Researcher: How does a small helical binder grip a surface where charged side chains lie right beside hydrophobic ones? The target is shikimate kinase from the Patescibacteria group.

Target sequence: MDKRVLIIGPSGSGKTRISAELRKQEINAVDADLIPRLSGWFNKDGKEVKYPEDADKEFLDNHEFLWNKEILKNYLENQNEIYFFGLSGNVFDVIDLFDKTYFLKVDPEVLAKNLRHALRGNPMGKTDYQLENALKYAEEIEQKAKELGINIIDATDKSPEDIFEKIKQ

Starting minibinder: MKSKKELFEEYFGTEGSAYDKVMDFAEYLTAQKNKADIQELIDSQYESADNNGFSKKQAELIVDYAVEIFKEENS

Predicted structure:
């Protein structure tokens, strides 16, 4: 009876915009970034650290963005039906907490355009590196999703309504 | 004195992912108004925005504007 749906996708895929629009339509949708203490950055020893304002390749190579599984589990136990939008370094370890999982795919050129807009205001050199890293990560997560048999949804230039029609099927 | 909206728009403009986060958080605070500790949600969002790669200045602009919207709509 309960339907817990995970919608994953890279930065720039529209997770926040889609979840907010669905919530306006009284659908129980949430962006993981809104949940207190769900996420954090961790070093290789498992110690939580603060994300640096000028994160570079060295920081990103040596740290992981992770969800706390117990906090996530507790959050979901209070929900009868929920559409949970997010991404983390351990997202594939928590798929078993959901009944269905979907991956939002955006064409790389559109994703790059979306990411450049989102990164406006960052130092120029760091913006280029951050863009390249985000695009590489998006490709890696998509490939992993395919390997796990996760359903791929084409979200390139699609409305939240179009996307929701696919996820409620 | 400039509003939080004016400060945000001077920095980010009126569209894009930062604006989407403002509107999403403002709407979420409204949804949680009588269900959760609103100040705890606000405090956690200042910390959480850093995790998404926003600078401290950017995070403050986003969260402050969202809180302004929430207060205006729920005053």
């Amino acid at each position: 009876m309960d339907k817990r749906v995970l919608i994953i996708g890279p930065s720039g895929s529209g997770k926040t915009r889609i979840s907010a629009e669905l919530r306006k339509q009284e659908i129980n949708a949430v962006d993981a970034d809104l949940i207190p203490r769900l996420s954090g950055w961790f070093n290789k020893d498992g110690k939580e650290v603060k994300y640096p304002e000028d994160a570079d390749k060295e920081f990103l190579d040596n740290h992981e963005f992770l969800w706390n599984k117990e906090i996530l589990k507790n959050y979901l136990e209070n929900q009868n039906e929920i559409y949970f939008f997010g991404l983390s370094g351990n997202v594939f370890d928590v798929i078993d907490l959901f009944d269905k999982t979907y991956f939002l795919k955006v064409d790389p050129e559109v994703l790059a355009k979306n990411l450049r807009h989102a990164l406006r205001g960052n130092p120029m050199g760091k913006t280029d590196y951050q863009l390249e890293n985000a695009l590489k990560y998006a490709e890696e997560i998509e490939q992993k999703a395919k390997e796990l048999g996760i359903n791929i949804i084409d979200a390139t230039d699609k409305s939240p309504e179009d996307i929701f029609e696919k996820i409620k099927q | 004195m400039k509003s939080k909206k004016e400060l945000f728009e001077e920095y980010f403009g009126t569209e894009g992912s930062a604006y989407d986060k403002v509107m999403d958080f403002a709407e979420y605070l409204t949804a949680q108004k009588n269900k959760a500790d609103i100040q705890e949600l606000i405090d956690s969002q200042y910390e959480s925005a850093d995790n998404n790669g926003f600078s401290k200045k950017q995070a403050e602009l986003i969260v402050d504007y969202a809180v302004e919207i929430f207060k205006e709509e729920n005053s």

Modeller: It has to cover the nonpolar patches while leaving polar groups a partner or access to water. All structures and binding outcomes here are predicted from a modelled interface, not measured. Each mutant is built on and compared with the reference, the best design so far.

Researcher: Binder D20, in helix 2, grazes target T16 and R17. What does D20A do?

Modeller: Predicted affinity decreases, and the mutant has no reliable placement. The carboxylate may offer useful attraction to target R17 despite the light contact.

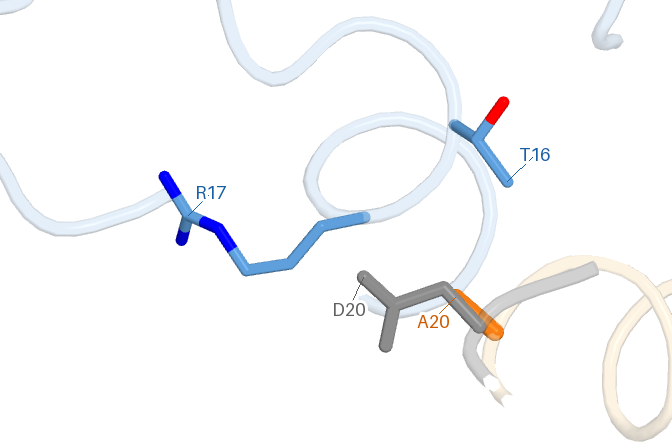
D20A beside target T16 and R17, with the old side chain gray, the new one orange and target residues blue. These views use one predicted model apiece and draw its polar contacts as dashes; a bond that most other predictions lack is treated as absent in the text.

Researcher: In the same helix, S17 brushes target H117 and A118. And S17M?

Modeller: A large predicted gain, making this the reference. Methionine rests against target G12 and A118, probably covering surface that serine is too short to reach.

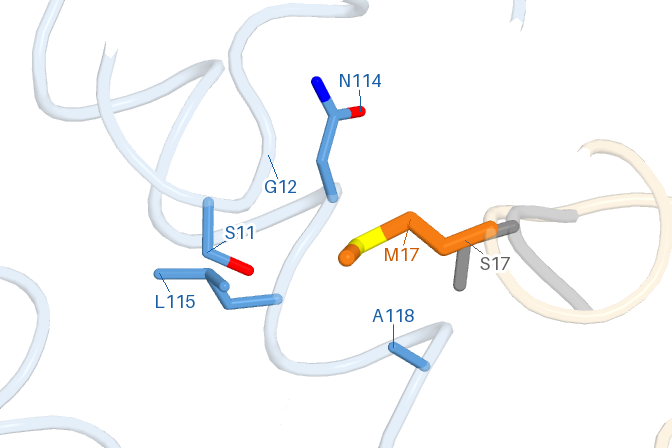
S17M with target G12, N114 and A118.

Researcher: Binder loop residue E15 skims target H117, while N51 in helix 3 lies against target F65. How does E15T+N51F fare?

Modeller: Predicted affinity decreases sharply. No trustworthy bound arrangement emerges, so contacts cannot explain the loss or assign it to either change.

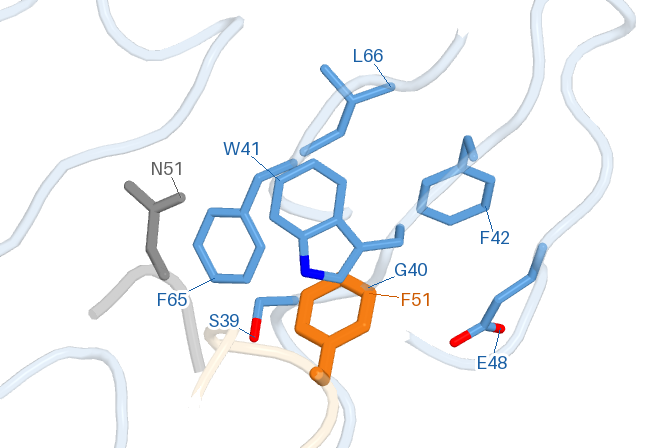
N51F overlaid on the earlier design's pose, near target W41 and F65.

Researcher: In helix 3, L41 meets target P36, and A49 meets target G40 and F65. What about L41I+A49E?

Modeller: The predicted loss is large and the placement uncertain. Glutamate may force charge into an alanine-sized space, though isoleucine's different branching could also matter.

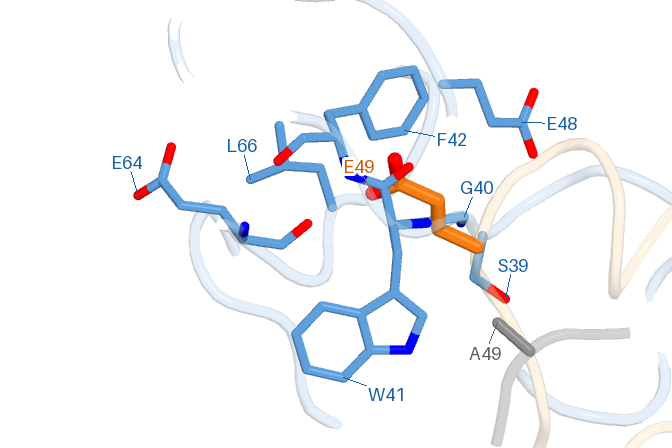
A49E overlaid on the earlier design's pose, near target G40, E48 and E64.

Researcher: G53, in a binder loop, lightly contacts target Y51. What follows from G53I?

Modeller: Predicted affinity decreases steeply, with no dependable pose. The loop may need glycine's small size or its access to unusual backbone angles.

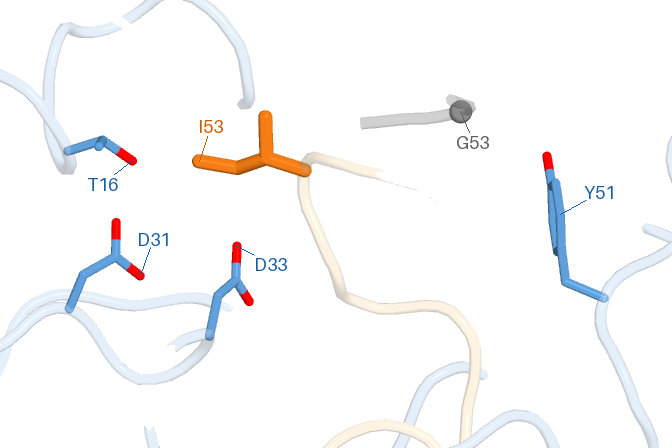
G53I overlaid on the earlier design's pose, near target D33 and Y51.

Researcher: Consider E15D+D24P. Binder E15 skims target H117. D24, in helix 2, touches target T16, A20 and L34, makes a salt bridge and backbone hydrogen bond with target R23, and sits near the like-charged target D31.

Modeller: That brings a large predicted loss, and the complex cannot be modelled confidently. Proline is the likelier cause, since it lacks the amide hydrogen a helix uses, but the changes come together.

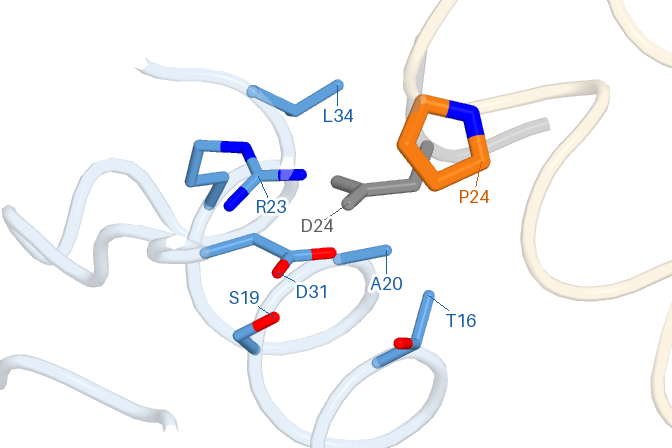
D24P among target T16, A20, R23, D31 and L34.

Researcher: Further along helix 2, E27 leans on target K24. What happens with E27S?

Modeller: Predicted affinity increases, and this becomes the reference. Serine keeps that contact and hydrogen bonds to target R23. Binder Y28 gains a hydrogen bond to target Y75, binder A31 and D24 settle against target R23 and D31 respectively, and binder D50 is no longer near the like-charged target D33. A shorter side chain may let the helix seat better.

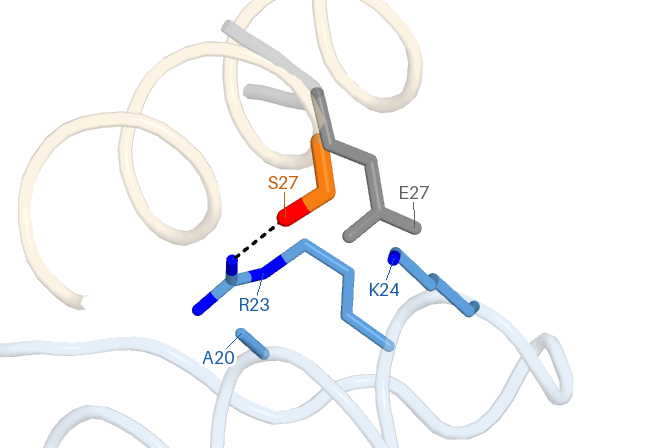
E27S with target A20, R23 and K24.

Researcher: F25, also in helix 2, rests on target L34. F25Y adds a hydroxyl.

Modeller: Predicted affinity decreases greatly, and no convincing pose remains. The hydroxyl may land in nonpolar surroundings, shedding water without finding a partner.

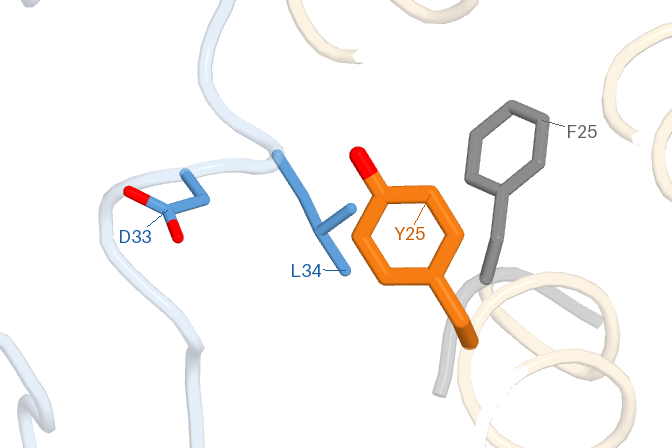
F25Y overlaid on the earlier design's pose, beside target D33 and L34.

Researcher: K21 in helix 2 forms a salt bridge with target D33, while binder loop residue F54 has no consistent target contact. And K21R+F54Y?

Modeller: A predicted gain, so both changes enter the reference. Arginine keeps the bridge. Binder N52 now hydrogen bonds to target D33 and binder S48 to its backbone, while binder D50 loses its bond to the backbone of target Y51. Arginine may organize this polar cluster, although tyrosine could contribute indirectly.

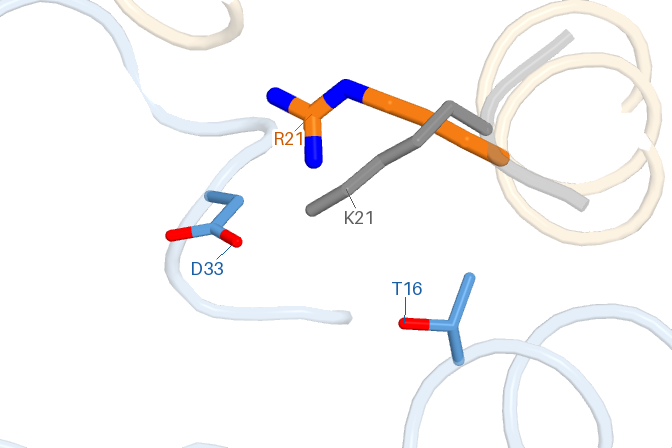
K21R with target T16 and D33.

Researcher: Q58, in helix 4, only just reaches target R120 and G121. What does Q58L give?

Modeller: A large predicted loss. Leucine makes no lasting target contact, and hydrogen bonds vanish from binder Y28 to target Y75 and from binder S48 and N52 to target D33. That suggests a wider shift, which the local contacts do not explain.

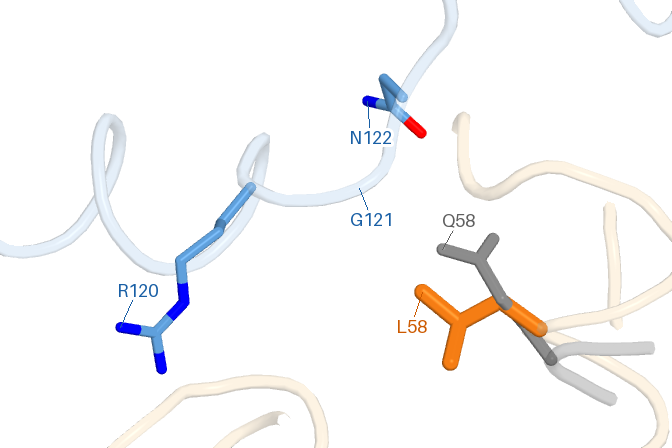
Q58L near target R120, G121 and N122.

Researcher: M23 in helix 2 grazes target A20 and K24. How about M23I?

Modeller: Predicted affinity is essentially unchanged, and the reference stays. Isoleucine makes the same faint contacts, so this position probably contributes little to the interface.

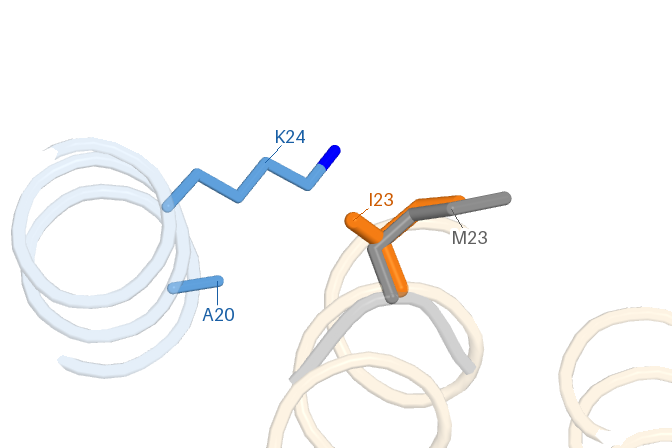
M23I beside target A20 and K24.

Researcher: Binder D24 still bridges to target R23, touches target T16, A20 and L34, and lies near target D31. D50 in helix 3 brushes target K50 and Y51. What of D24S+D50Q?

Modeller: Predicted affinity increases, and the reference takes both changes. Serine keeps only the backbone hydrogen bond to target R23, while binder Q45 gains one to the backbone of target L34. Relief of repulsion from target D31 may outweigh the lost bridge, but neither change is isolated.

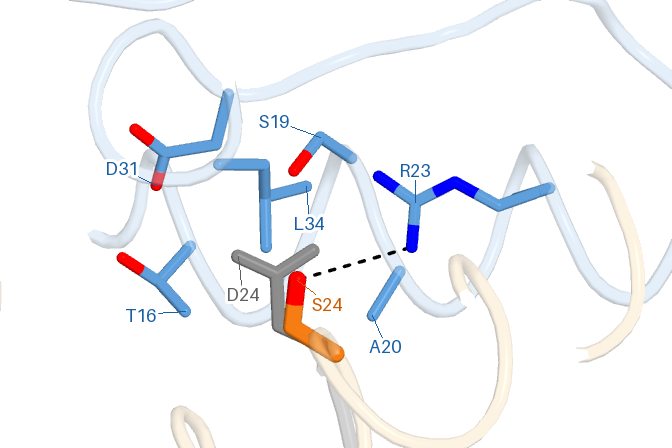
D24S among target A20, R23, D31 and L34.

Researcher: Binder L41 sits against target P36, and binder G53 skims target Y51. What does L41F+G53M do?

Modeller: The predicted loss is large. Phenylalanine still meets target P36 and methionine lies against target Y51, but binder Y28 loses its hydrogen bond to target Y75, and binder Q45 loses its bonds to the backbone of target D33 and L34. Extra bulk at either position may displace the binder.

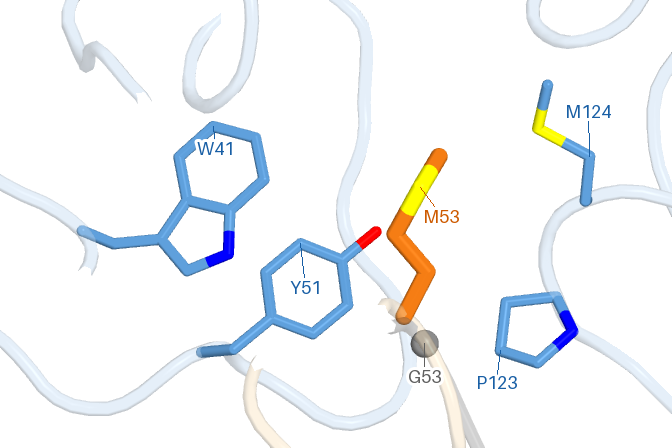
G53M with target W41, Y51, P123 and M124.

Researcher: And E15D alone, where the binder's glutamate brushes target H117?

Modeller: Predicted affinity holds about level, so the reference stands. Aspartate keeps that light touch, though binder Q45 loses its bond to the backbone of target L34. This points further toward proline as the problem in E15D+D24P.

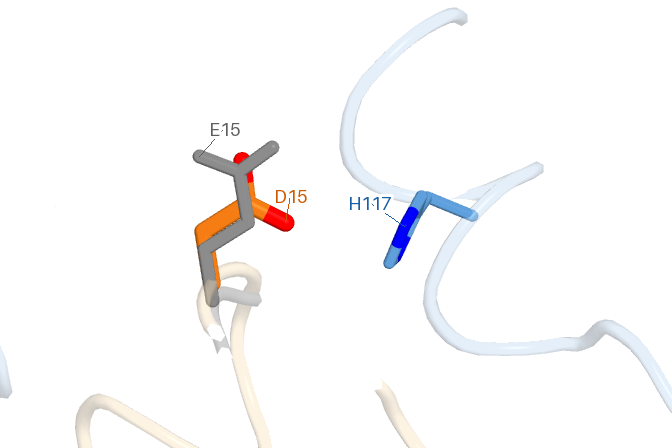
E15D beside target H117.

Researcher: A31 in helix 2 contacts target R23. Binder N51 now rests on target W41 and makes a backbone hydrogen bond with it. How does A31Q+N51F compare?

Modeller: Predicted affinity decreases. Those contacts persist, and phenylalanine also reaches target S39 and Y51. Binder S24 gains a hydrogen bond to target D31, and binder E47 is no longer near target E48. However, binder Q45 loses its bonds to the backbone of target D33 and L34, which may outweigh all that. Either change could be responsible.

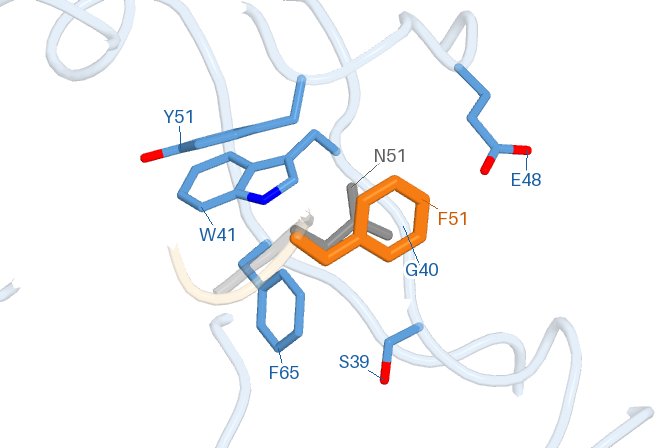
N51F with target S39, W41 and Y51.

Researcher: Binder M17 lies against target G12. Y28 in helix 2 covers target R23, V30 and L34 and hydrogen bonds to target Y75. What about M17P+Y28F?

Modeller: There is no clear predicted gain or loss, and the reference is kept. Proline contacts target A118 instead, perhaps tolerated because it sits near the start of the helix. Phenylalanine keeps the ring contacts without the hydrogen bond, suggesting that the ring matters more, unless the changes offset each other.

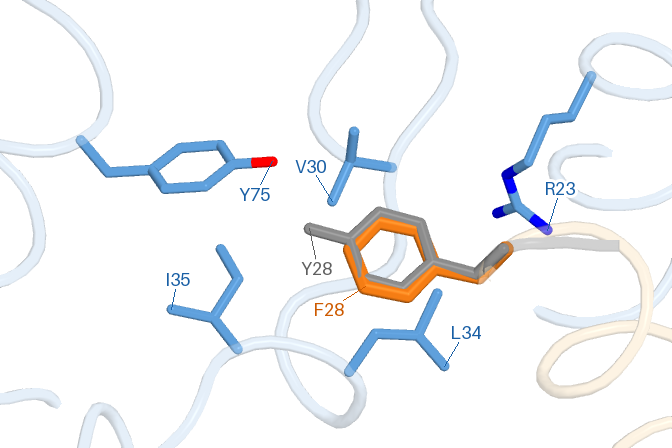
Y28F among target R23, V30, L34 and Y75.

Researcher: Which design comes out best overall?

Modeller: The one carrying S17M+K21R+D24S+E27S+D50Q+F54Y, with a large predicted gain over the start and a confidently modelled interface.

Its sequence: MKSKKELFEEYFGTEGMAYDRVMSFASYLTAQKNKADIQELIDSQYESAQNNGYSKKQAELIVDYAVEIFKEENS

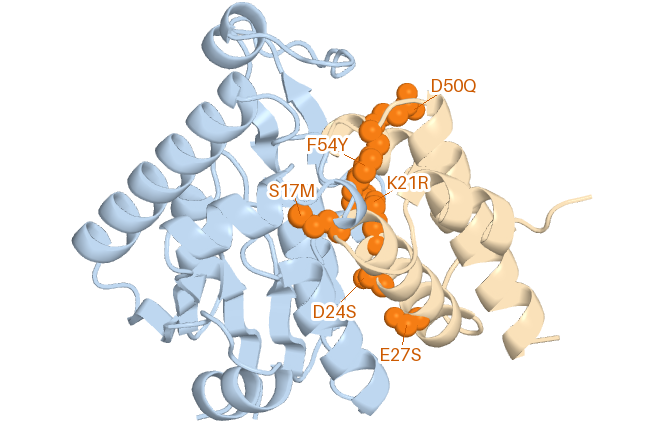
The final complex, with the target pale blue, the binder pale orange and side chains that differ from the start as orange spheres.

Researcher: So what does this target want from a binder?

Modeller: The predictions favor an interface carried by binder helices 2 and 3. On helix 2, they favor a nonpolar residue at 17 near target G12 and A118, aspartate at 20 beside target R17, and phenylalanine at 25 with an aromatic ring at 28 over target L34. Small polar residues suit 24 and 27 beside target R23, and arginine suits 21 opposite target D33, though the evidence for 21 and 24 comes from paired changes.

On helix 3, they favor keeping binder L41 and S44 against target P36, binder N51 against target W41, and the polar binder residues Q45, S48 and N52 bonded around target D33. Binder positions 15 and 23 tolerate conservative changes.

They argue against a hydroxyl on the ring at binder position 25, bulk at 53 and leucine at 58. Less certainly, they disfavor proline at 24, replacing leucine at 41, glutamate at 49 and phenylalanine at 51. Added packing brings no predicted gain in the mutants that also give up hydrogen bonds around target D33.